# Fitting a nanobody to FliS

A glutamate on a target helix, hydrogen-bonded by a cluster of binder serines, marks the site where this nanobody sits. The target is the flagellar export chaperone FliS from Pelagibius.

Target sequence: MTQSYNALSAYKAASKMVSSLGAVVLLYDAMIKEVAEAKTAIEEGRIEDRFNATQKACKILVGLQSHLDFDKGGDVSLMLDQFYHTIFRDLQQVNMKNSAKGCDEIITALSEVRTSWSELAKNEQRTGSADGKPRQAQAAQEPEKPVDISSLTLSI

Starting nanobody: DVQLVESGGGLVQPGGSLRLSCAASGFTFSNYIMGWFRQAPGKEREFIGAISSSGSSSWYAYSEKGRFTISRDNSKNTLYLQMNSLRPEDTAVYYCAAFKLATGSGRPRLYWGQGTLVTVSS

Modelled complex:
Amino acid sequence: MTQSYNALSAYKAASKMVSSLGAVVLLYDAMIKEVAEAKTAIEEGRIEDRFNATQKACKILVGLQSHLDFDKGGDVSLMLDQFYHTIFRDLQQVNMKNSAKGCDEIITALSEVRTSWSELAKNEQRTGSADGKPRQAQAAQEPEKPVDISSLTLSI
Amino acid sequence: DVQLVESGGGLVQPGGSLRLSCAASGFTFSNYIMGWFRQAPGKEREFIGAISSSGSSSWYAYSEKGRFTISRDNSKNTLYLQMNSLRPEDTAVYYCAAFKLATGSGRPRLYWGQGTLVTVSS
């Protein structure tokens, strides 16, 4: 197995940038790839490779979770923290039950949330693109208790 | 132009059930993660759970303990919270939330509804 942290290494190489949304998407892709490797290992009876792949996914997950900024991220950080805990528990169940179906469920959950991050990353690029115009405020109603996700810190 | 309107709150006895709805407009509902939060009097707002954009994945706060179920109907732009085995400690204002880019800055954030009050009391 190649070094399991190639996507994390690419993220760290770019981590001096101010935007972390694209980096979050890359870390999700790395987790999905490792869970897919675990599924393949299960289907081929390769128990050590299953353990190695789930461990690598857990390390990425712990990295994402440990860089949440609860002071600046507020309720968004609470939502994401619970998501990462759920994925972590499900990864342990994959190992305990040798479950290819468990891998599929994790891949689905990560892929669905990855899609939301990818949409946010695309929208950030589009609103910040090089035309120089101020970003246009949408007429969207902000609630009284907004959460500033820009404080969601990913130590990269 | 994001609008989220919760409904279905009210008075319910301990052990009862209640289904909250959140009607969404002003955005493409099916593209976004949605969540439920609550705030009891004098307490900080508490995460309940969230659901992916397609509705195929959901996750819940540790403290929820399996009594609550989140669902969505993307054809109706509506988010739901089914609450079972209600207890007096569940008394709170319940808020629907959408995970979207912040107005004007391009940063992701939660957009909130006005809330619906749930009172669990005999």

All structures and binding outcomes here are computer predictions, not measurements. Numbering runs sequentially along each chain, without an antibody scheme. Each variant is made from, and compared with, the best design so far, called the reference.

## 1. P108V

What is the expected effect of P108V on binding?

Prediction: Binding diminishes sharply. Pro108, in the binder's CDR3, rests against target Leu21, Trp117 and Leu120, whereas the valine variant cannot be placed reliably. Valine is also nonpolar, so proline's rigid ring probably matters for the loop's fit.

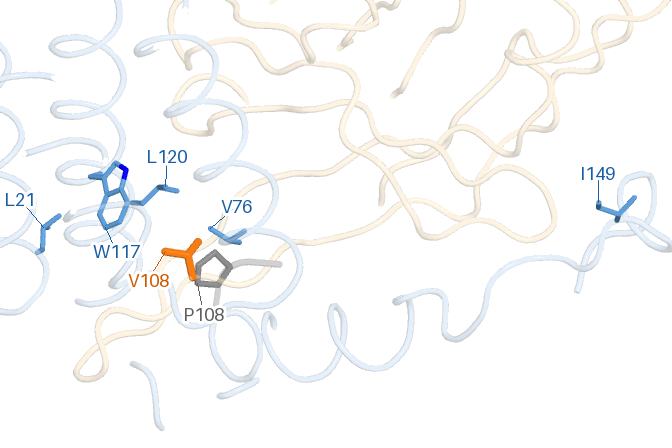
P108V near target Leu21, Trp117 and Leu120, with the old side chain gray, the new one orange and target residues blue. Only one of the repeated predictions is pictured each time, with dashes for its possible hydrogen bonds; the text goes by what most predictions agree on, which may be fewer bonds.

## 2. S56K

If we make S56K, do we lose affinity?

Prediction: No, modelled affinity rises greatly, and this becomes the reference. In CDR2, serine's hydrogen bond to target Glu112 gives way to lysine packing against Thr108 and Glu112. The binder shifts and sheds some packing elsewhere, but longer reach and positive charge near the glutamate may outweigh that.

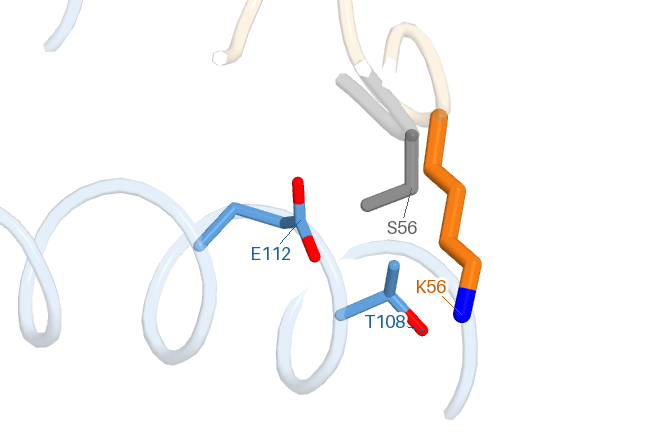
S56K beside target Thr108 and Glu112.

## 3. S54N

If you tried S54N, what would you anticipate?

Prediction: A steep decline. Ser54 in CDR2 hydrogen-bonds to target Glu112, and with asparagine no dependable binding arrangement emerges. The larger amide may crowd the loop around the glutamate.

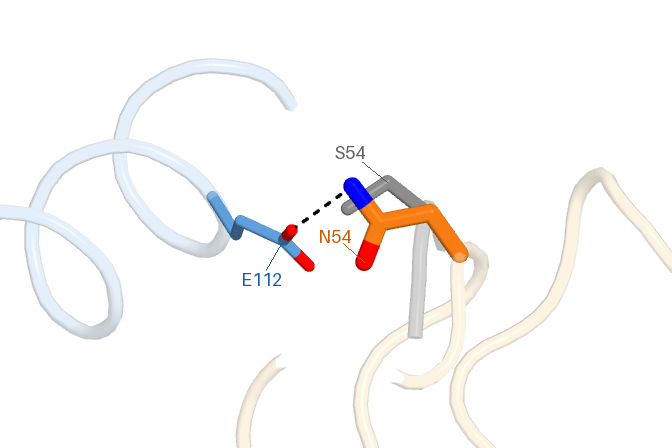
S54N beside target Glu112.

## 4. S57G/G106K

Is S57G/G106K bad news for binding?

Prediction: Yes, very bad news. Binder Ser57 lies against target Ala109, while Gly106 in CDR3 has no lasting partner. The variant's placement is uncertain. Adding one glycine and removing another could disturb both loops, and neither mutation can be singled out.

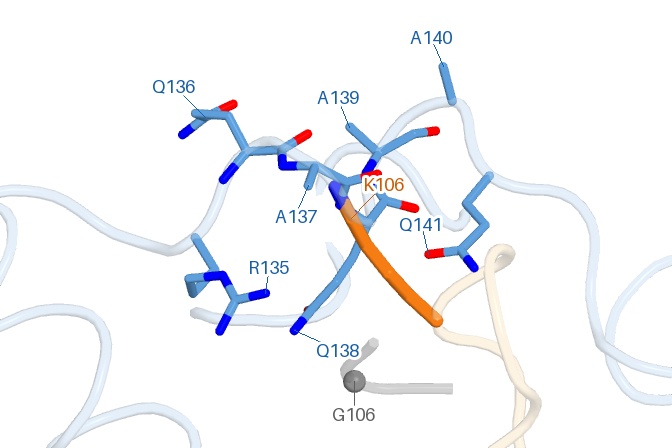
G106K, with the variant overlaid on the earlier pose, near target Arg135 through Gln141.

## 5. S57L

Is S57L a gain or a loss for binding?

Prediction: Seemingly a large loss. Leucine touches target Ala109 just as serine does, so the contacts alone do not explain it. The binder shifts, perhaps to accommodate the extra bulk in CDR2.

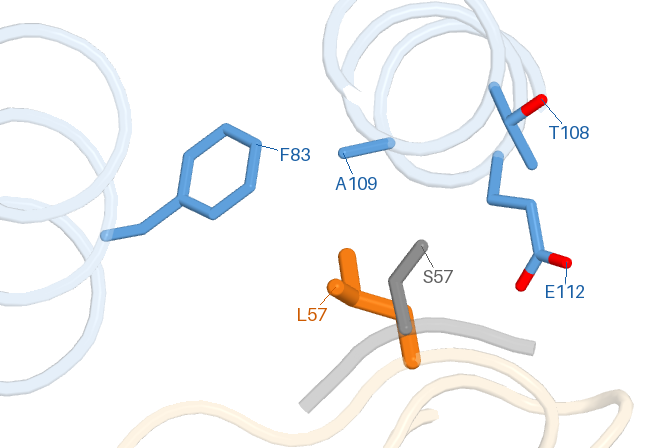
S57L among target Phe83, Thr108, Ala109 and Glu112.

## 6. K56Y/W59V

How is K56Y/W59V expected to affect binding?

Prediction: It weakens binding greatly, leaving no trustworthy pose. In the reference, binder Lys56 meets target Thr108 and Glu112. Binder Trp59, also in CDR2, nestles among target Met79, Gln82, Phe83, Thr86 and Val113 and hydrogen-bonds to the Met79 backbone. Losing that ring is a plausible cause, though the tyrosine may contribute.

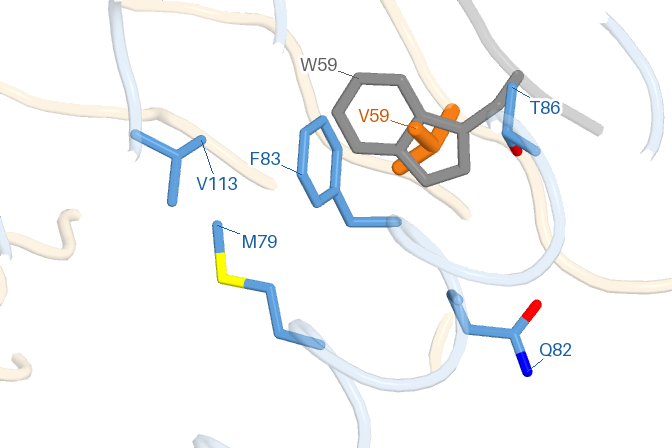
W59V among target Met79, Gln82, Phe83, Thr86 and Val113.

## 7. W59L

Does making W59L cost us affinity?

Prediction: Yes, computed affinity falls steeply, and the binder finds no convincing placement. Leucine is hydrophobic, but it can neither cover tryptophan's broad footprint nor donate its hydrogen bond to target Met79. Both features may be needed.

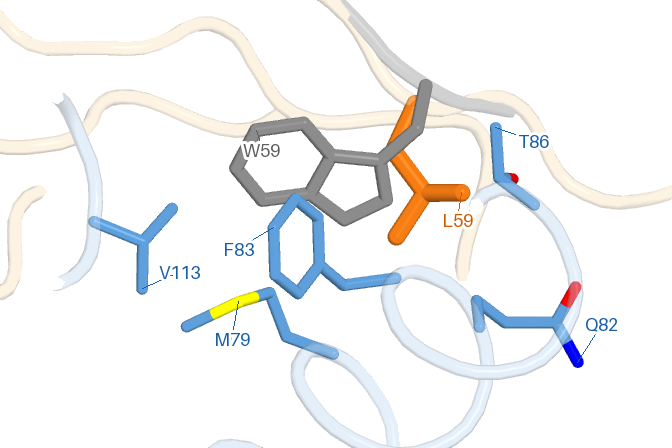
W59L overlaid on the earlier pose, near target Met79, Phe83 and Val113.

## 8. I33V

What outcome would you anticipate from I33V?

Prediction: A large decline. Ile33 in CDR1 only grazes target Met79, Val113 and Ser116 in the reference, yet removing one methyl group leaves the pose unresolved. Such light contacts do not account for so large an effect.

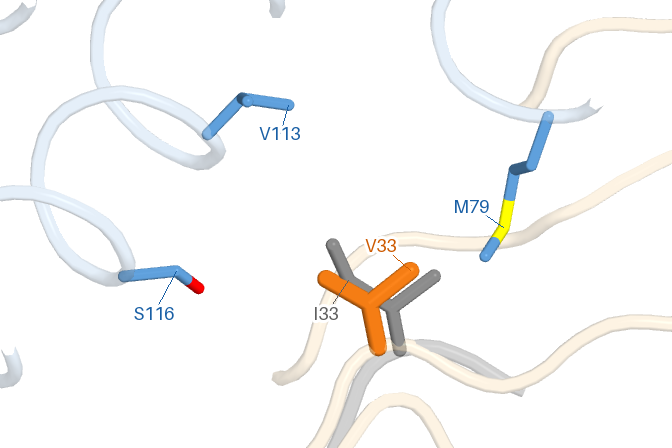
I33V near target Met79, Val113 and Ser116.

## 9. K100G/G104S

Would K100G/G104S be bad news for binding?

Prediction: No, it is good news, and both mutations carry forward. Neither original CDR3 residue holds a steady target contact. Afterward, Gly100 just brushes target Leu120 and Ser104 remains free. As the binder shifts, its Ile33 gains packing with target Met79 and Val113, and its Ala50 with Met79. The benefit may come from a reshaped loop and cannot be assigned to either mutation.

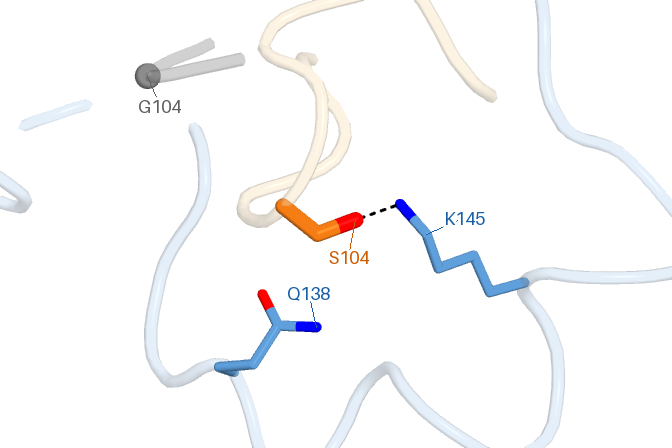
G104S, with the old binder overlaid on the new pose, near target Gln138 and Lys145.

## 10. P108Y/Y111W

Does P108Y/Y111W look like a gain or a loss?

Prediction: Apparently a heavy loss. Binder Pro108 contacts target Leu21 and Trp117, while tyrosine reaches Val76, Leu80, Trp117 and Leu120. Binder position 111 has no steady partner either way. Meanwhile, binder Ile33 and Ala50 lose target Met79, and binder Phe99 loses Trp117. The added CDR3 bulk may pry existing packing apart, though the mutations are not separated.

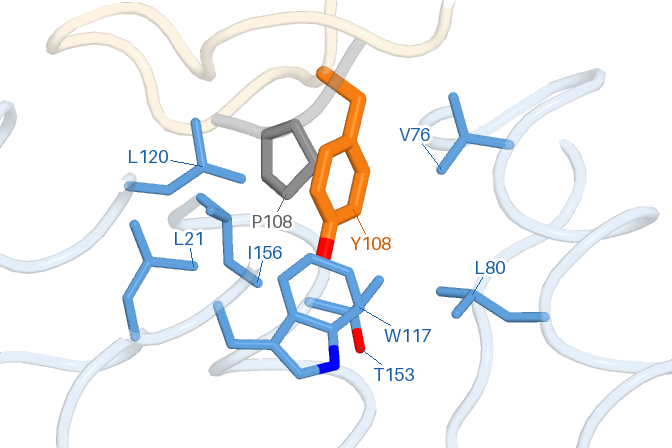
P108Y among target Leu21, Val76, Leu80, Trp117 and Leu120.

## 11. K56S

What effect on binding should we expect from K56S?

Prediction: Much weaker binding. Serine restores its hydrogen bond to target Glu112 in place of lysine's packing, but binder Leu101 and Leu110 lose touch with target Leu21 and Met79, respectively. A short polar side chain appears to be a poor substitute for a long basic one here.

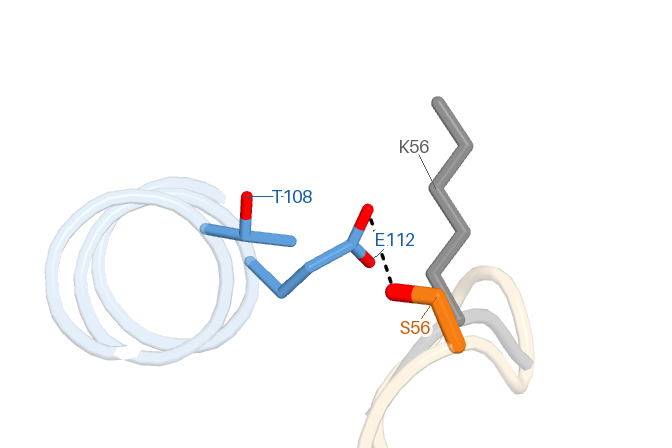
K56S beside target Thr108 and Glu112.

## 12. W59L/T103Y

If we introduce W59L/T103Y, does affinity drop?

Prediction: Yes, predicted affinity drops sharply, with no reliable pose. The mutations remove binder Trp59, with its packing and bond to target Met79, and Thr103 in CDR3, which hydrogen-bonds to target Gln138. W59L alone is damaging in variant 7 and may suffice here, so the effect of T103Y is unknown.

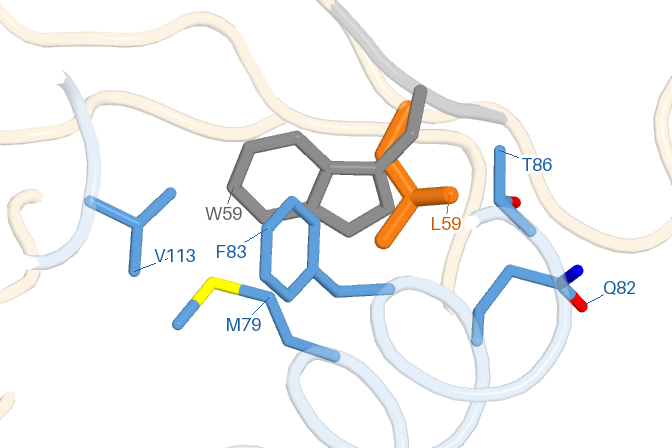
W59L overlaid on the earlier pose, among target Met79, Gln82, Phe83, Thr86 and Val113.

## 13. S54A

If you tried S54A, how would binding fare?

Prediction: An improvement, making this the reference. Alanine gives up serine's hydroxyl bond to target Glu112, but packs against that residue and forms a backbone hydrogen bond with it. CDR1 also engages: Asn31 and Ile33 gain backbone hydrogen bonds to target Ser116, and binder Tyr32 meets target Glu119. Taken with S54N, this suggests that small size matters more than side-chain polarity.

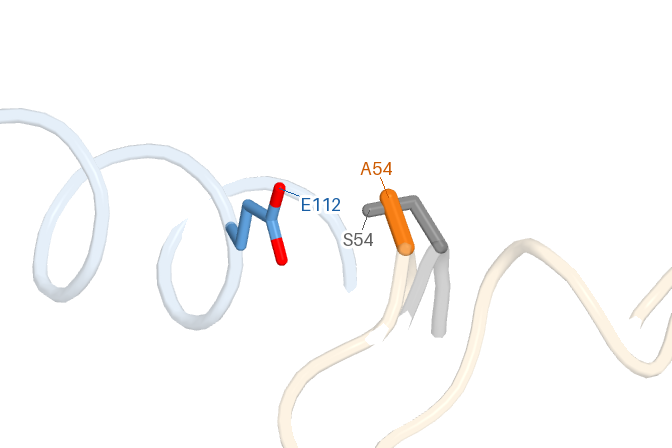
S54A beside target Glu112.

## 14. K56R

Is K56R bad news for the binder?

Prediction: Neither good nor bad, so lysine stays. Arginine keeps the packing with target Thr108 and Glu112 and the backbone bond to Glu112, and adds a salt bridge to it. Binder Ser53 also reaches target Thr115, and binder Arg107 moves away from the like-charged target Lys72. These apparent gains bring no clear benefit, suggesting that either long basic residue serves.

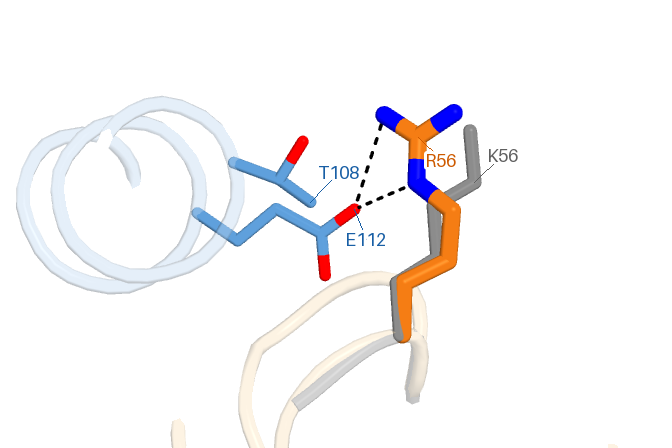
K56R beside target Thr108 and Glu112.

## 15. T103A/S104I

Would you call T103A/S104I a gain or a loss?

Prediction: Seemingly a wash, and the reference stands. Binder Thr103 skims target Ala137 and Ala140, while alanine skims Arg135 and Gln138. Binder position 104 has no stable contact either way. This part of CDR3 probably contributes little directly.

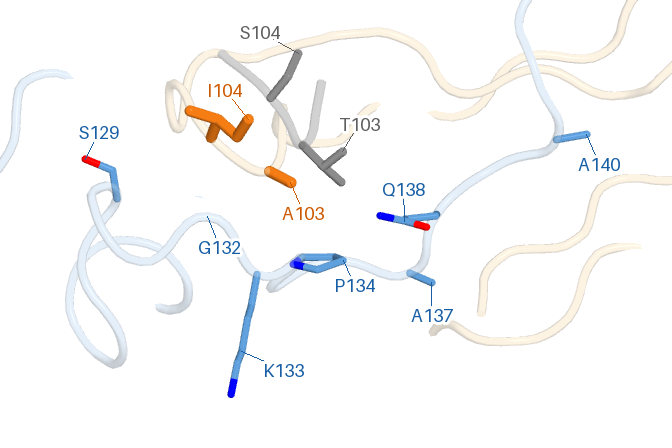
T103A/S104I near target Pro134, Ala137, Gln138 and Ala140.

## What does this target want from a binder?

The best design carries S54A/S56K/K100G/G104S. It is predicted to bind far better than the starting nanobody, with a confidently modelled interface.

Final nanobody: DVQLVESGGGLVQPGGSLRLSCAASGFTFSNYIMGWFRQAPGKEREFIGAISSAGKSSWYAYSEKGRFTISRDNSKNTLYLQMNSLRPEDTAVYYCAAFGLATSSGRPRLYWGQGTLVTVSS

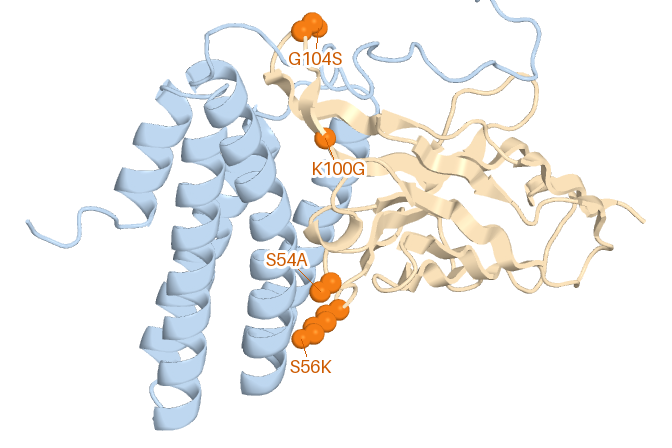
The final complex, with the target pale blue, the binder pale orange and side chains that differ from the start as orange spheres.

The predictions favor a CDR2 that wraps target Glu112 in hydrogen bonds, many from the backbone. That loop does best with a small alanine at 54, lysine or arginine at 56, and serine at 57. Its Trp59 appears to anchor the patch around target Met79 and Phe83.

They also favor keeping binder Ile33 and Pro108, which join Phe99, Leu101 and Leu110 against the target's nonpolar helical surface. Framework Arg45 pairs with target Asp75, although no variant tests it. Binder Gly100 and Ser104 are supported only as a pair, and positions 103 and 104 tolerate some change.

The predictions argue against enlarging binder positions 54 or 57, shrinking 33, 56 or 59, and replacing Pro108. Extra contacts at one position are no assurance of stronger modelled binding, especially when packing elsewhere is lost.